# Mutating an antibody Fv against glutaredoxin

Target, glutaredoxin: MTEQARDTEALIRDQIAKHPVLLYMKGTPQFPQCGFSARAVEALSQIGRPFAYVNILENPDIRATLPKIANWPTFPQLWVNGELIGGSDIMLEMFQNGELKPLVEQYSAAPEA

Starting Fv (numbered sequentially along each chain, with heavy and light residues prefixed H: and L: and target residues unprefixed): VH: QVQLQESGPGLVKPSETLSLTCTVSGFSVSGNVWHWVRQAPGKGLEWLGVIGGPDDAIYNTPFTSRLTISVDTSKNQFSLKLSSVTAADTAVYYCARLGALSKFHWGQGTLVTVSS VL: EIVLTQSPDFQSVTPKEKVTITCRASQSIDRYLHWYQQKPDQSPKLLIKHASTLASGIPSRFSGSGSGTDFTLTINSLEAEDAATYYCQQQYNLPITFGQGTKLEIK

Here is the predicted structure of the unmutated complex.
């Protein structure tokens, strides 16, 4: 069967545009599959704002394509308002310096009480 | 503060291998993303490649057969090797970190001259 | 690869005048274009990121505009210290590419 391959670059560009806070990671926020992804999720979860994610282990085309789009060959990757923030070490640095929380809060509304 | 310092021989003979090291201060080389860019005298900037982890290098297409970028975590360094050099490879070589918010943090640059 | 073409290649300008430099991309790069200033024997210095966002510590006389394929860097009142070469750079897709540069000199 000829399956029309999805245009992975267009998909990634659409994901980045549609989701104000988006984490590309190995695994899921509930079950991270590597230490770098676990640290990224921990930092974001402590902020307490909703974020979208993509599990690149279940999306091998995204895993192969995103590094070229991002100019960033590793995972995780945090994207906010269409801009790459960085990987786990940058996220932790910004979290510890108090920079990550206001950036995330600017683009992600507080959950309903 | 991030500090990046390129080092290596300033003169390389044609057909030999150009080898440069970037020493990183203020950040661990692990968990970060590192670029090499060069600029021939009087010319524009040319991106060479990027590395994140030991096996996560991406090279600019003209250089895929000649260029190796690597990381040495014990010395907190990353490096560039460019084989089979010619006079066209004479340039100032910059190492750079791609930081938060898409900002490059550049090293000082080091001139490498390819000459007999 | 994405080709960036700057115009002009060179401009000799009087202090206090407005300067515009253009950058045209060979395909749409959305807003993922940056502007750098480079003085002799120095590494490039970021002026504008993502087409229009002024980098920290850069004077407000610098501004950027555009999206898609056509971008402009503006210096609204040129200072003597602004004599330099200016590059546009895209971060839309690898390979990262730069424009050929625009050299500004003071008359």
């Amino acid at each position: 069967m000829t399956e029309q391959a999805r245009d992975t670059e267009a998909l990634i560009r659409d994901q980045i545009a549609k989701h104000p806070v988006l984490l590309y990671m190995k695994g899921t926020p509930q079950f991270p599959q590597c230490g770098f992804s676990a640290r990224a999720v921990e930092a974001l979860s402590q902020i307490g704002r909703p974020f979208a994610y993509v599990n690149i282990l279940e999306n091998p085309d995204i895993r192969a394509t995103l590094p070229k789009i991002a100019n960033w060959p590793t995972f995780p990757q945090l994207w906010v308002n269409g801009e790459l923030i960085g990987g786990s070490d940058i996220m932790l640095e910004m979290f510890q310096n108090g920079e990550l929380k206001p950036l995330v809060e600017q683009y992600s509304a507080a959950p309903e009480a | 503060q991030v500090q990046l310092q390129e080092s290596g021989p300033g003169l390389v003979k044609p057909s030999e291998t150009l080898s440069l090291t970037c020493t990183v201060s203020g950040f661990s080389v692990s968990g970060n993303v590192w670029h090499w860019v060069r600029q021939a005298p009087g010319k524009g900037l040319e991106w060479l490649g990027v590395i994140g982890g030991p096996d996560d290098a991406i090279y600019n297409t003209p250089f895929t057969s000649r260029l190796t970028i690597s990381v040495d975590t014990s010395k907190n360094q990353f490096s560039l090797k460019l084989s089979s050099v010619t006079a066209a490879d004479t340039a100032v070589y910059y190492c750079a970190r791609l930081g938060a918010l898409s900002k490059f943090h550049w090293g000082q640059g080091t001139l490498v001259t390819v000459s007999s | 690869e994405i080709v960036l073409t700057q115009s002009p290649d060179f401009q000799s300008v009087t202090p206090k005048e407005k300067v515009t430099i253009t950058c045209r991309a060979s395909q749409s790069i959305d807003r993922y274009l940056h502007w750098y200033q480079q003085k002799p024997d120095q590494s490039p210095k970021l002026l504008i990121k993502h087409a229009s966002t002024l980098a920290s510590g850069i004077p407000s006389r610098f501004s950027g505009s555009g999206s898609g394929t056509d971008f402009t860097l503006t210096i609204n009142s040129l200072e003597a210290e602004d004599a330099a070469t200016y590059y546009c750079q895209q971060q839309y897709n690898l390979p990262i590419t730069f424009g050929q540069g625009t050299k500004l000199e003071i008359k």

All structures and binding outcomes here are computed predictions, with no affinity measurements behind them.

## Design 1: H:A100V

H:A100V, in CDR-H3, is predicted to destabilize the complex. The alanine only grazes I85, I90 and M94, whereas valine packs against M94. A larger nonpolar residue looks suited to this hydrophobic patch, so the contacts do not explain the loss. The starting Fv remains the parent, the best design so far, on which the next mutation is made.

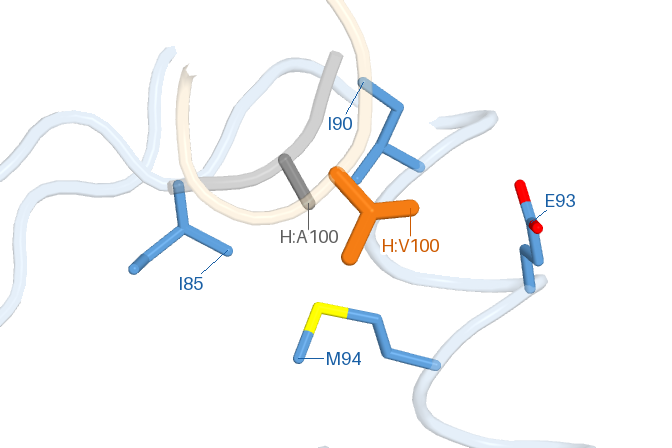
Close-up of H:A100V, with the old side chain gray, the new one orange and target residues I85, I90, E93 and M94 blue. In every panel, a dashed line is a polar contact in that particular model; the text follows the consensus of the predictions, so the two can differ.

## Design 2: H:G52T

With H:G52T in CDR-H2, the modelled interaction gets much weaker. Glycine lies lightly against P73 and T74, and the threonine variant cannot be placed reliably on the target. There may be no room for a side chain, or the loop may need a backbone shape that only glycine adopts easily.

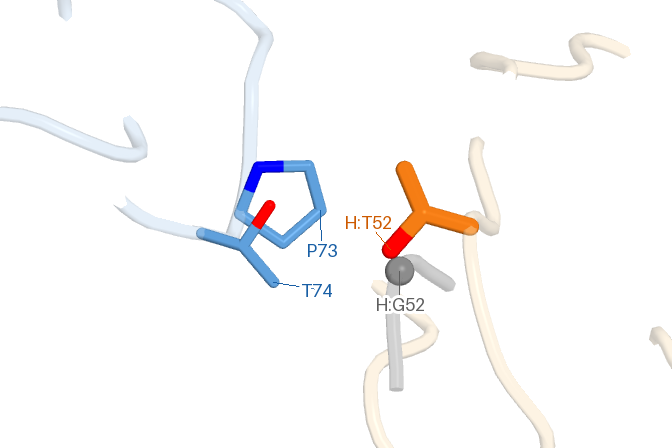
H:G52T beside target residues P73 and T74.

## Design 3: H:G31D

The CDR-H1 mutation H:G31D is expected to reduce affinity sharply. Glycine just brushes D89, and no dependable binding pose emerges with aspartate. Repulsion between two neighbouring carboxylates is a plausible cause, as is the loss of glycine's flexibility.

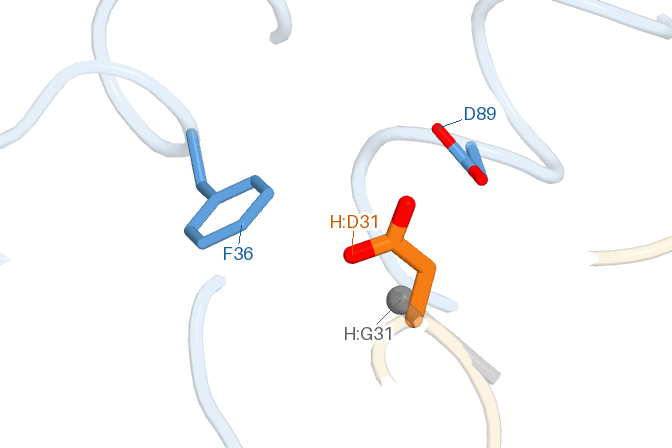
H:G31D with target residues F36 and D89.

## Design 4: L:L94F

L:L94F, in CDR-L3, underperforms badly in silico. Leucine rests on K68 and N71 while its backbone hydrogen-bonds to that of K68. The phenylalanine complex is too uncertain to read, but a rigid ring may be too bulky where the two backbones come so close.

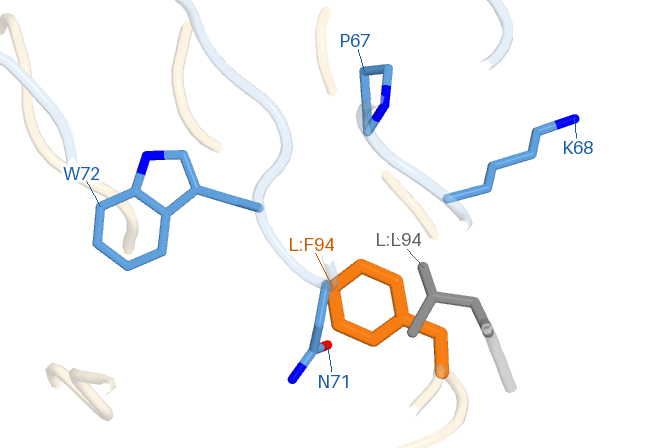
L:L94F among target residues P67, K68, N71 and W72.

## Design 5: H:L101N

H:L101N, in CDR-H3, leaves predicted affinity about where it was. Leucine's packing on E83 gives way to a faint asparagine contact with I85. Elsewhere, L:H50 gains a hydrogen bond to E83 and H:L98 stops packing on N71. These changes may offset one another, and the parent keeps leucine.

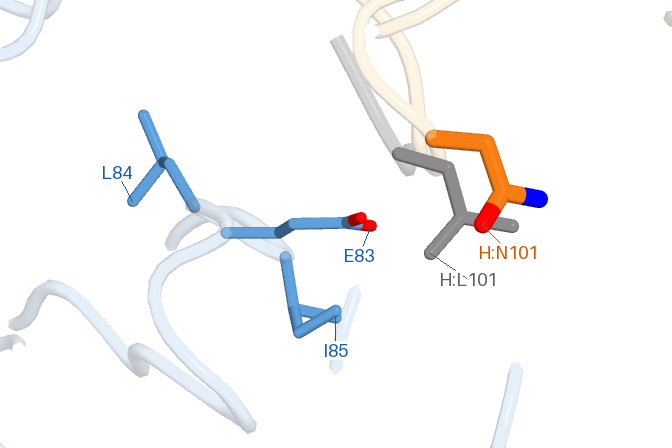
H:L101N next to target residues E83, L84 and I85.

## Design 6: L:L94I

L:L94I performs on a par with the parent in silico. Isoleucine preserves both the backbone bond to K68 and the packing on K68 and N71, as suits a nonpolar residue of leucine's size. New packing of H:N32 on D89 and H:I58 on P73 is set against lost packing of H:R97 on I90, H:L98 on N71 and H:L101 on E83. The mutation is not kept.

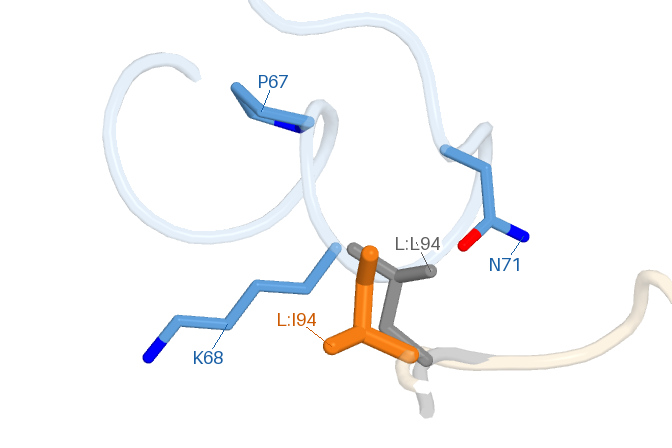
L:L94I with target residues P67, K68 and N71.

## Design 7: H:D56Q

The modelled interaction is essentially unchanged by H:D56Q in CDR-H2. Glutamine lies against T74 as aspartate does, and H:I58 picks up a contact with P67. The negative charge seems dispensable, but removing it brings no clear gain, so aspartate stays.

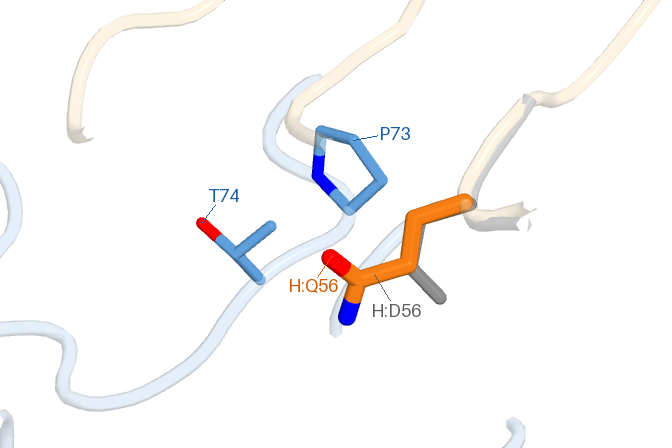
H:D56Q near target residues P73 and T74.

## Design 8: H:G52R

H:G52R is predicted to destabilize the complex severely. Glycine's light touch on P73 and T74 is replaced by a model with no trustworthy pose. A long cationic side chain fares as poorly as threonine, which again suggests a limit on space or backbone shape.

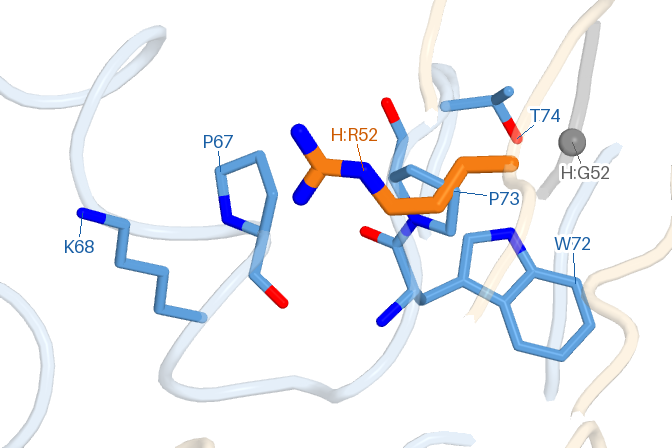
H:G52R laid onto the parent's pose, with target residues P67, K68, W72, P73 and T74.

## Design 9: H:G52D

A large drop in affinity is expected from H:G52D. Where glycine sits at the edge of P73 and T74, aspartate leaves the binding arrangement unresolved. Neutral, positive and negative replacements all do badly, so the likely problem is having a side chain here at all.

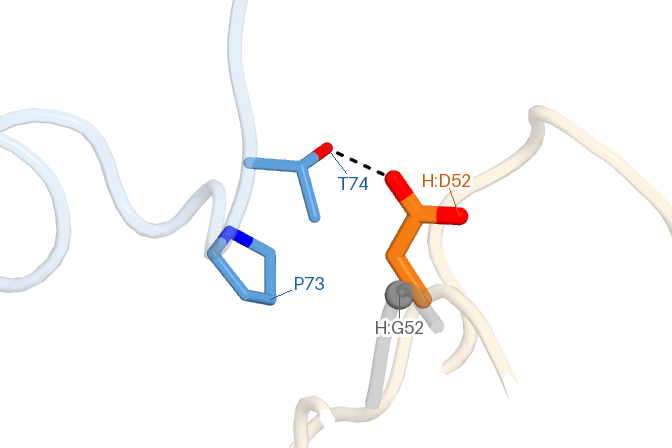
H:G52D beside target residues P73 and T74.

## Design 10: L:N93Y

L:N93Y, in CDR-L3, is predicted to stabilize the complex. Asparagine hydrogen-bonds to E9, whereas tyrosine packs across E9, K68 and I69. Its ring can cover both the isoleucine and the hydrocarbon stems of the charged residues, which probably outweighs the lost bond. Meanwhile H:L101 gains a backbone-to-backbone hydrogen bond with I85, and H:R97 loses its packing on I90. This design becomes the parent.

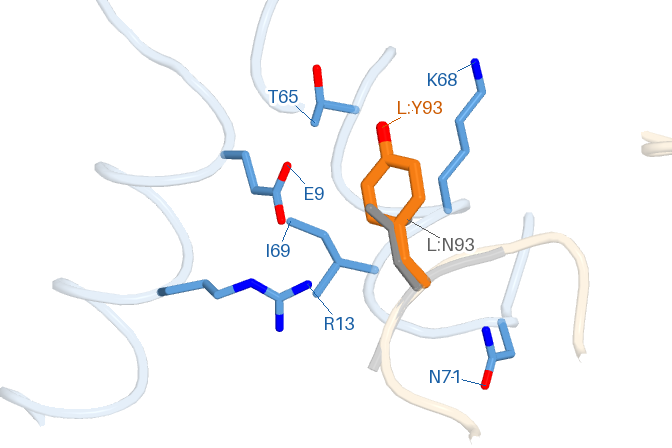
L:N93Y among target residues E9, R13, T65, K68, I69 and N71.

## Design 11: H:D56E

H:D56E makes no appreciable difference to predicted stability. In the new parent, aspartate contacts both P73 and T74, while the longer glutamate keeps only T74. This position's contact with P73 appears to count for little, and the parent stands.

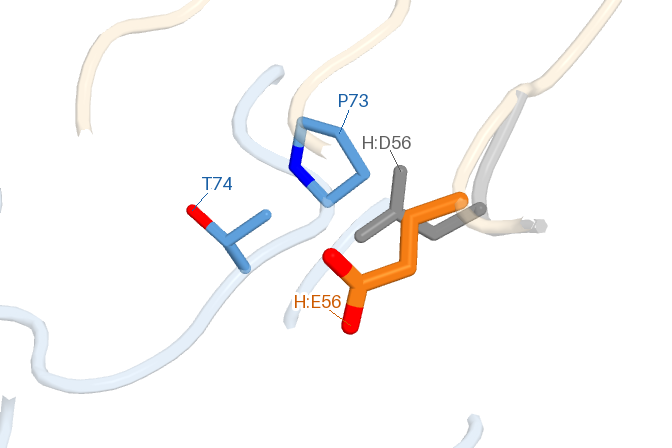
H:D56E near target residues P73 and T74.

## Design 12: L:Y93E

With L:Y93E, the modelled interaction gets far weaker. Glutamate still packs on K68, but it gives up the ring's packing on E9 and I69 and brings a negative charge close to E9. The backbone bond between H:L101 and I85 also disappears. Repulsion added to lost packing is the likely explanation, and tyrosine stays.

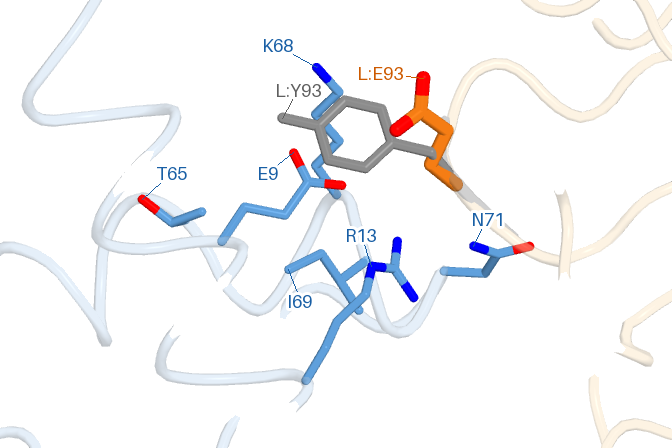
L:Y93E among target residues E9, R13, T65, K68, I69 and N71.

## Design 13: L:I96S

The CDR-L3 mutation L:I96S underperforms the parent in silico. Isoleucine sits against N71, which the short, polar serine hardly reaches, and the H:L101 bond to I85 is again absent. Although N71 is polar, it seems to benefit from a neighbour large enough to fill the space beside it.

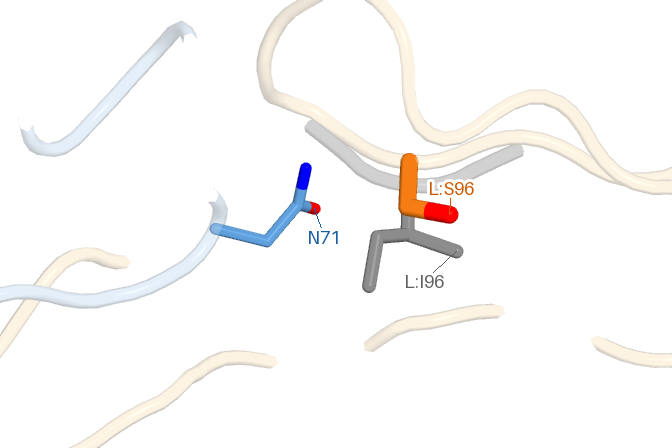
L:I96S next to target residue N71.

## Design 14: H:D56I

Expected affinity holds steady with H:D56I. Isoleucine contacts P73 and T74 just as aspartate does, despite its very different chemistry, and is not carried forward. The H:L101 bond to I85 is lost here at no evident cost, which suggests that its loss is not the main problem with L:Y93E or L:I96S.

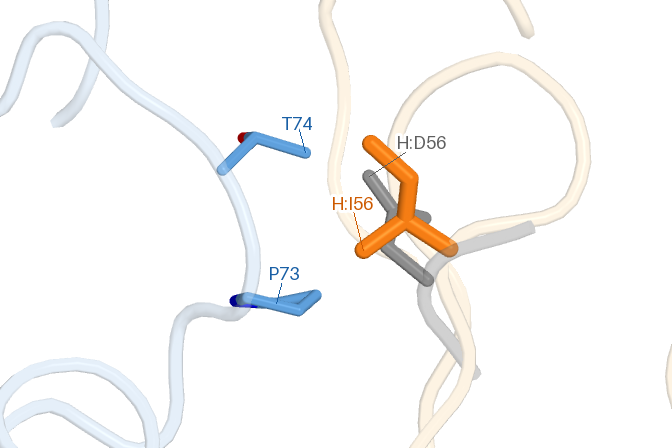
H:D56I near target residues P73 and T74.

## Design 15: L:Q91Y

L:Q91Y, in CDR-L3, is expected to enhance affinity. Glutamine only skims I69 and N71, while tyrosine reaches E83 and hydrogen-bonds to it. E83 also gains a hydrogen bond from L:H50 and loses its salt bridge with L:K49. In the heavy chain, H:N32 forms a hydrogen bond to D89, and the backbone bond of H:L101 moves from I85 to L84.

A tyrosine hydroxyl is a good donor for a carboxylate, though the benefit may come from the whole rearranged network. The mutation joins L:N93Y in the parent.

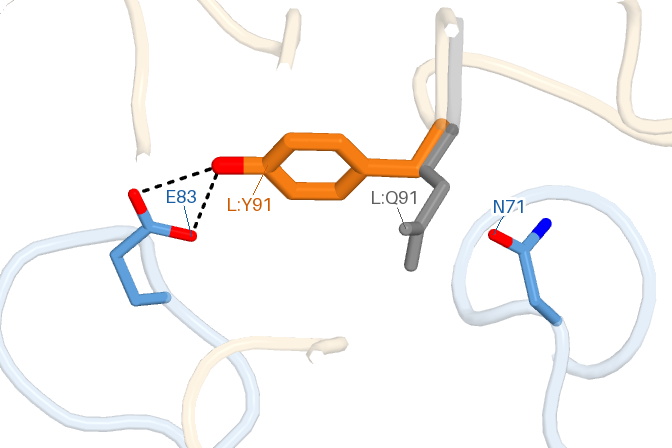
L:Q91Y with target residues N71 and E83.

## Design 16: H:L101F

With H:L101F, the modelled interaction gets stronger. Leucine packs only on E83, whereas phenylalanine also reaches I85 and L103, and both make the backbone bond to L84. The larger ring probably helps by covering hydrophobic surface without pulling the loop off the target's strand. The mutation is kept.

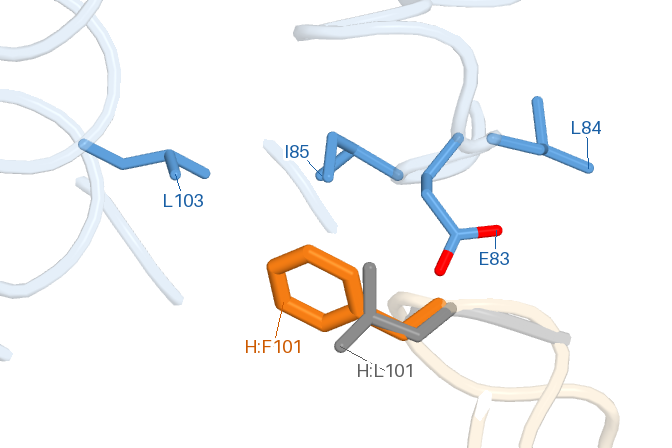
H:L101F with target residues E83, L84, I85 and L103.

## The Fv with L:N93Y, L:Q91Y and H:L101F

The best design overall carries these three mutations. It far outperforms the starting Fv in silico, and its interface is predicted with confidence.

Final Fv: VH: QVQLQESGPGLVKPSETLSLTCTVSGFSVSGNVWHWVRQAPGKGLEWLGVIGGPDDAIYNTPFTSRLTISVDTSKNQFSLKLSSVTAADTAVYYCARLGAFSKFHWGQGTLVTVSS VL: EIVLTQSPDFQSVTPKEKVTITCRASQSIDRYLHWYQQKPDQSPKLLIKHASTLASGIPSRFSGSGSGTDFTLTINSLEAEDAATYYCQQYYYLPITFGQGTKLEIK

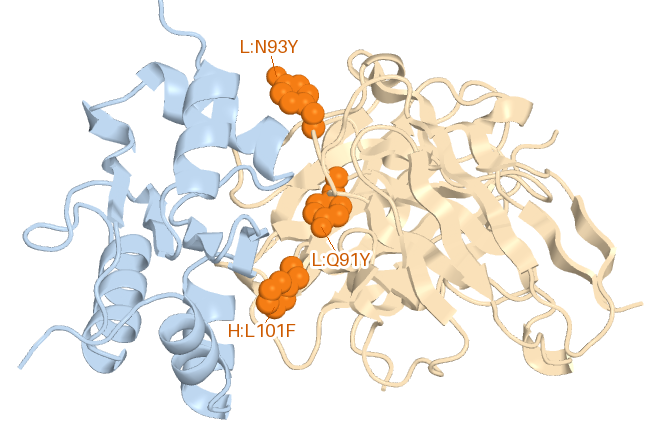
The whole final complex, with the target pale blue, the binder pale orange and the side chains from L:N93Y, L:Q91Y and H:L101F as orange spheres.

## What this target wants from a binder

The predictions favor aromatic residues where they can reach additional target surface. L:Y93 spans E9, K68 and I69, L:Y91 hydrogen-bonds to E83, and H:F101 covers E83, I85 and L103. Around N71 they favor medium-sized aliphatic side chains, with leucine or isoleucine at L:94 and isoleucine at L:96.

In the final model, H:V33, H:H35, H:V50 and H:L98 also pack along the loop from N71 to P73. H:R97 forms a salt bridge with E93, and hydrogen bonds join H:N32 to D89, L:Y32 to G82, L:H50 to E83 and L:Y92 to R13. None of these binder positions is mutated here, so their individual contributions are untested.

The predictions argue for keeping glycine at H:52, and against acidic residues at H:31 and L:93, which lie near D89 and E9. Added bulk is not a general remedy, since valine at H:100 and especially phenylalanine at L:94 weaken the modelled interaction. Shrinking L:96 to serine weakens it too. H:56 accepts acidic, amide and aliphatic side chains about equally, with no predicted gain from any replacement tried.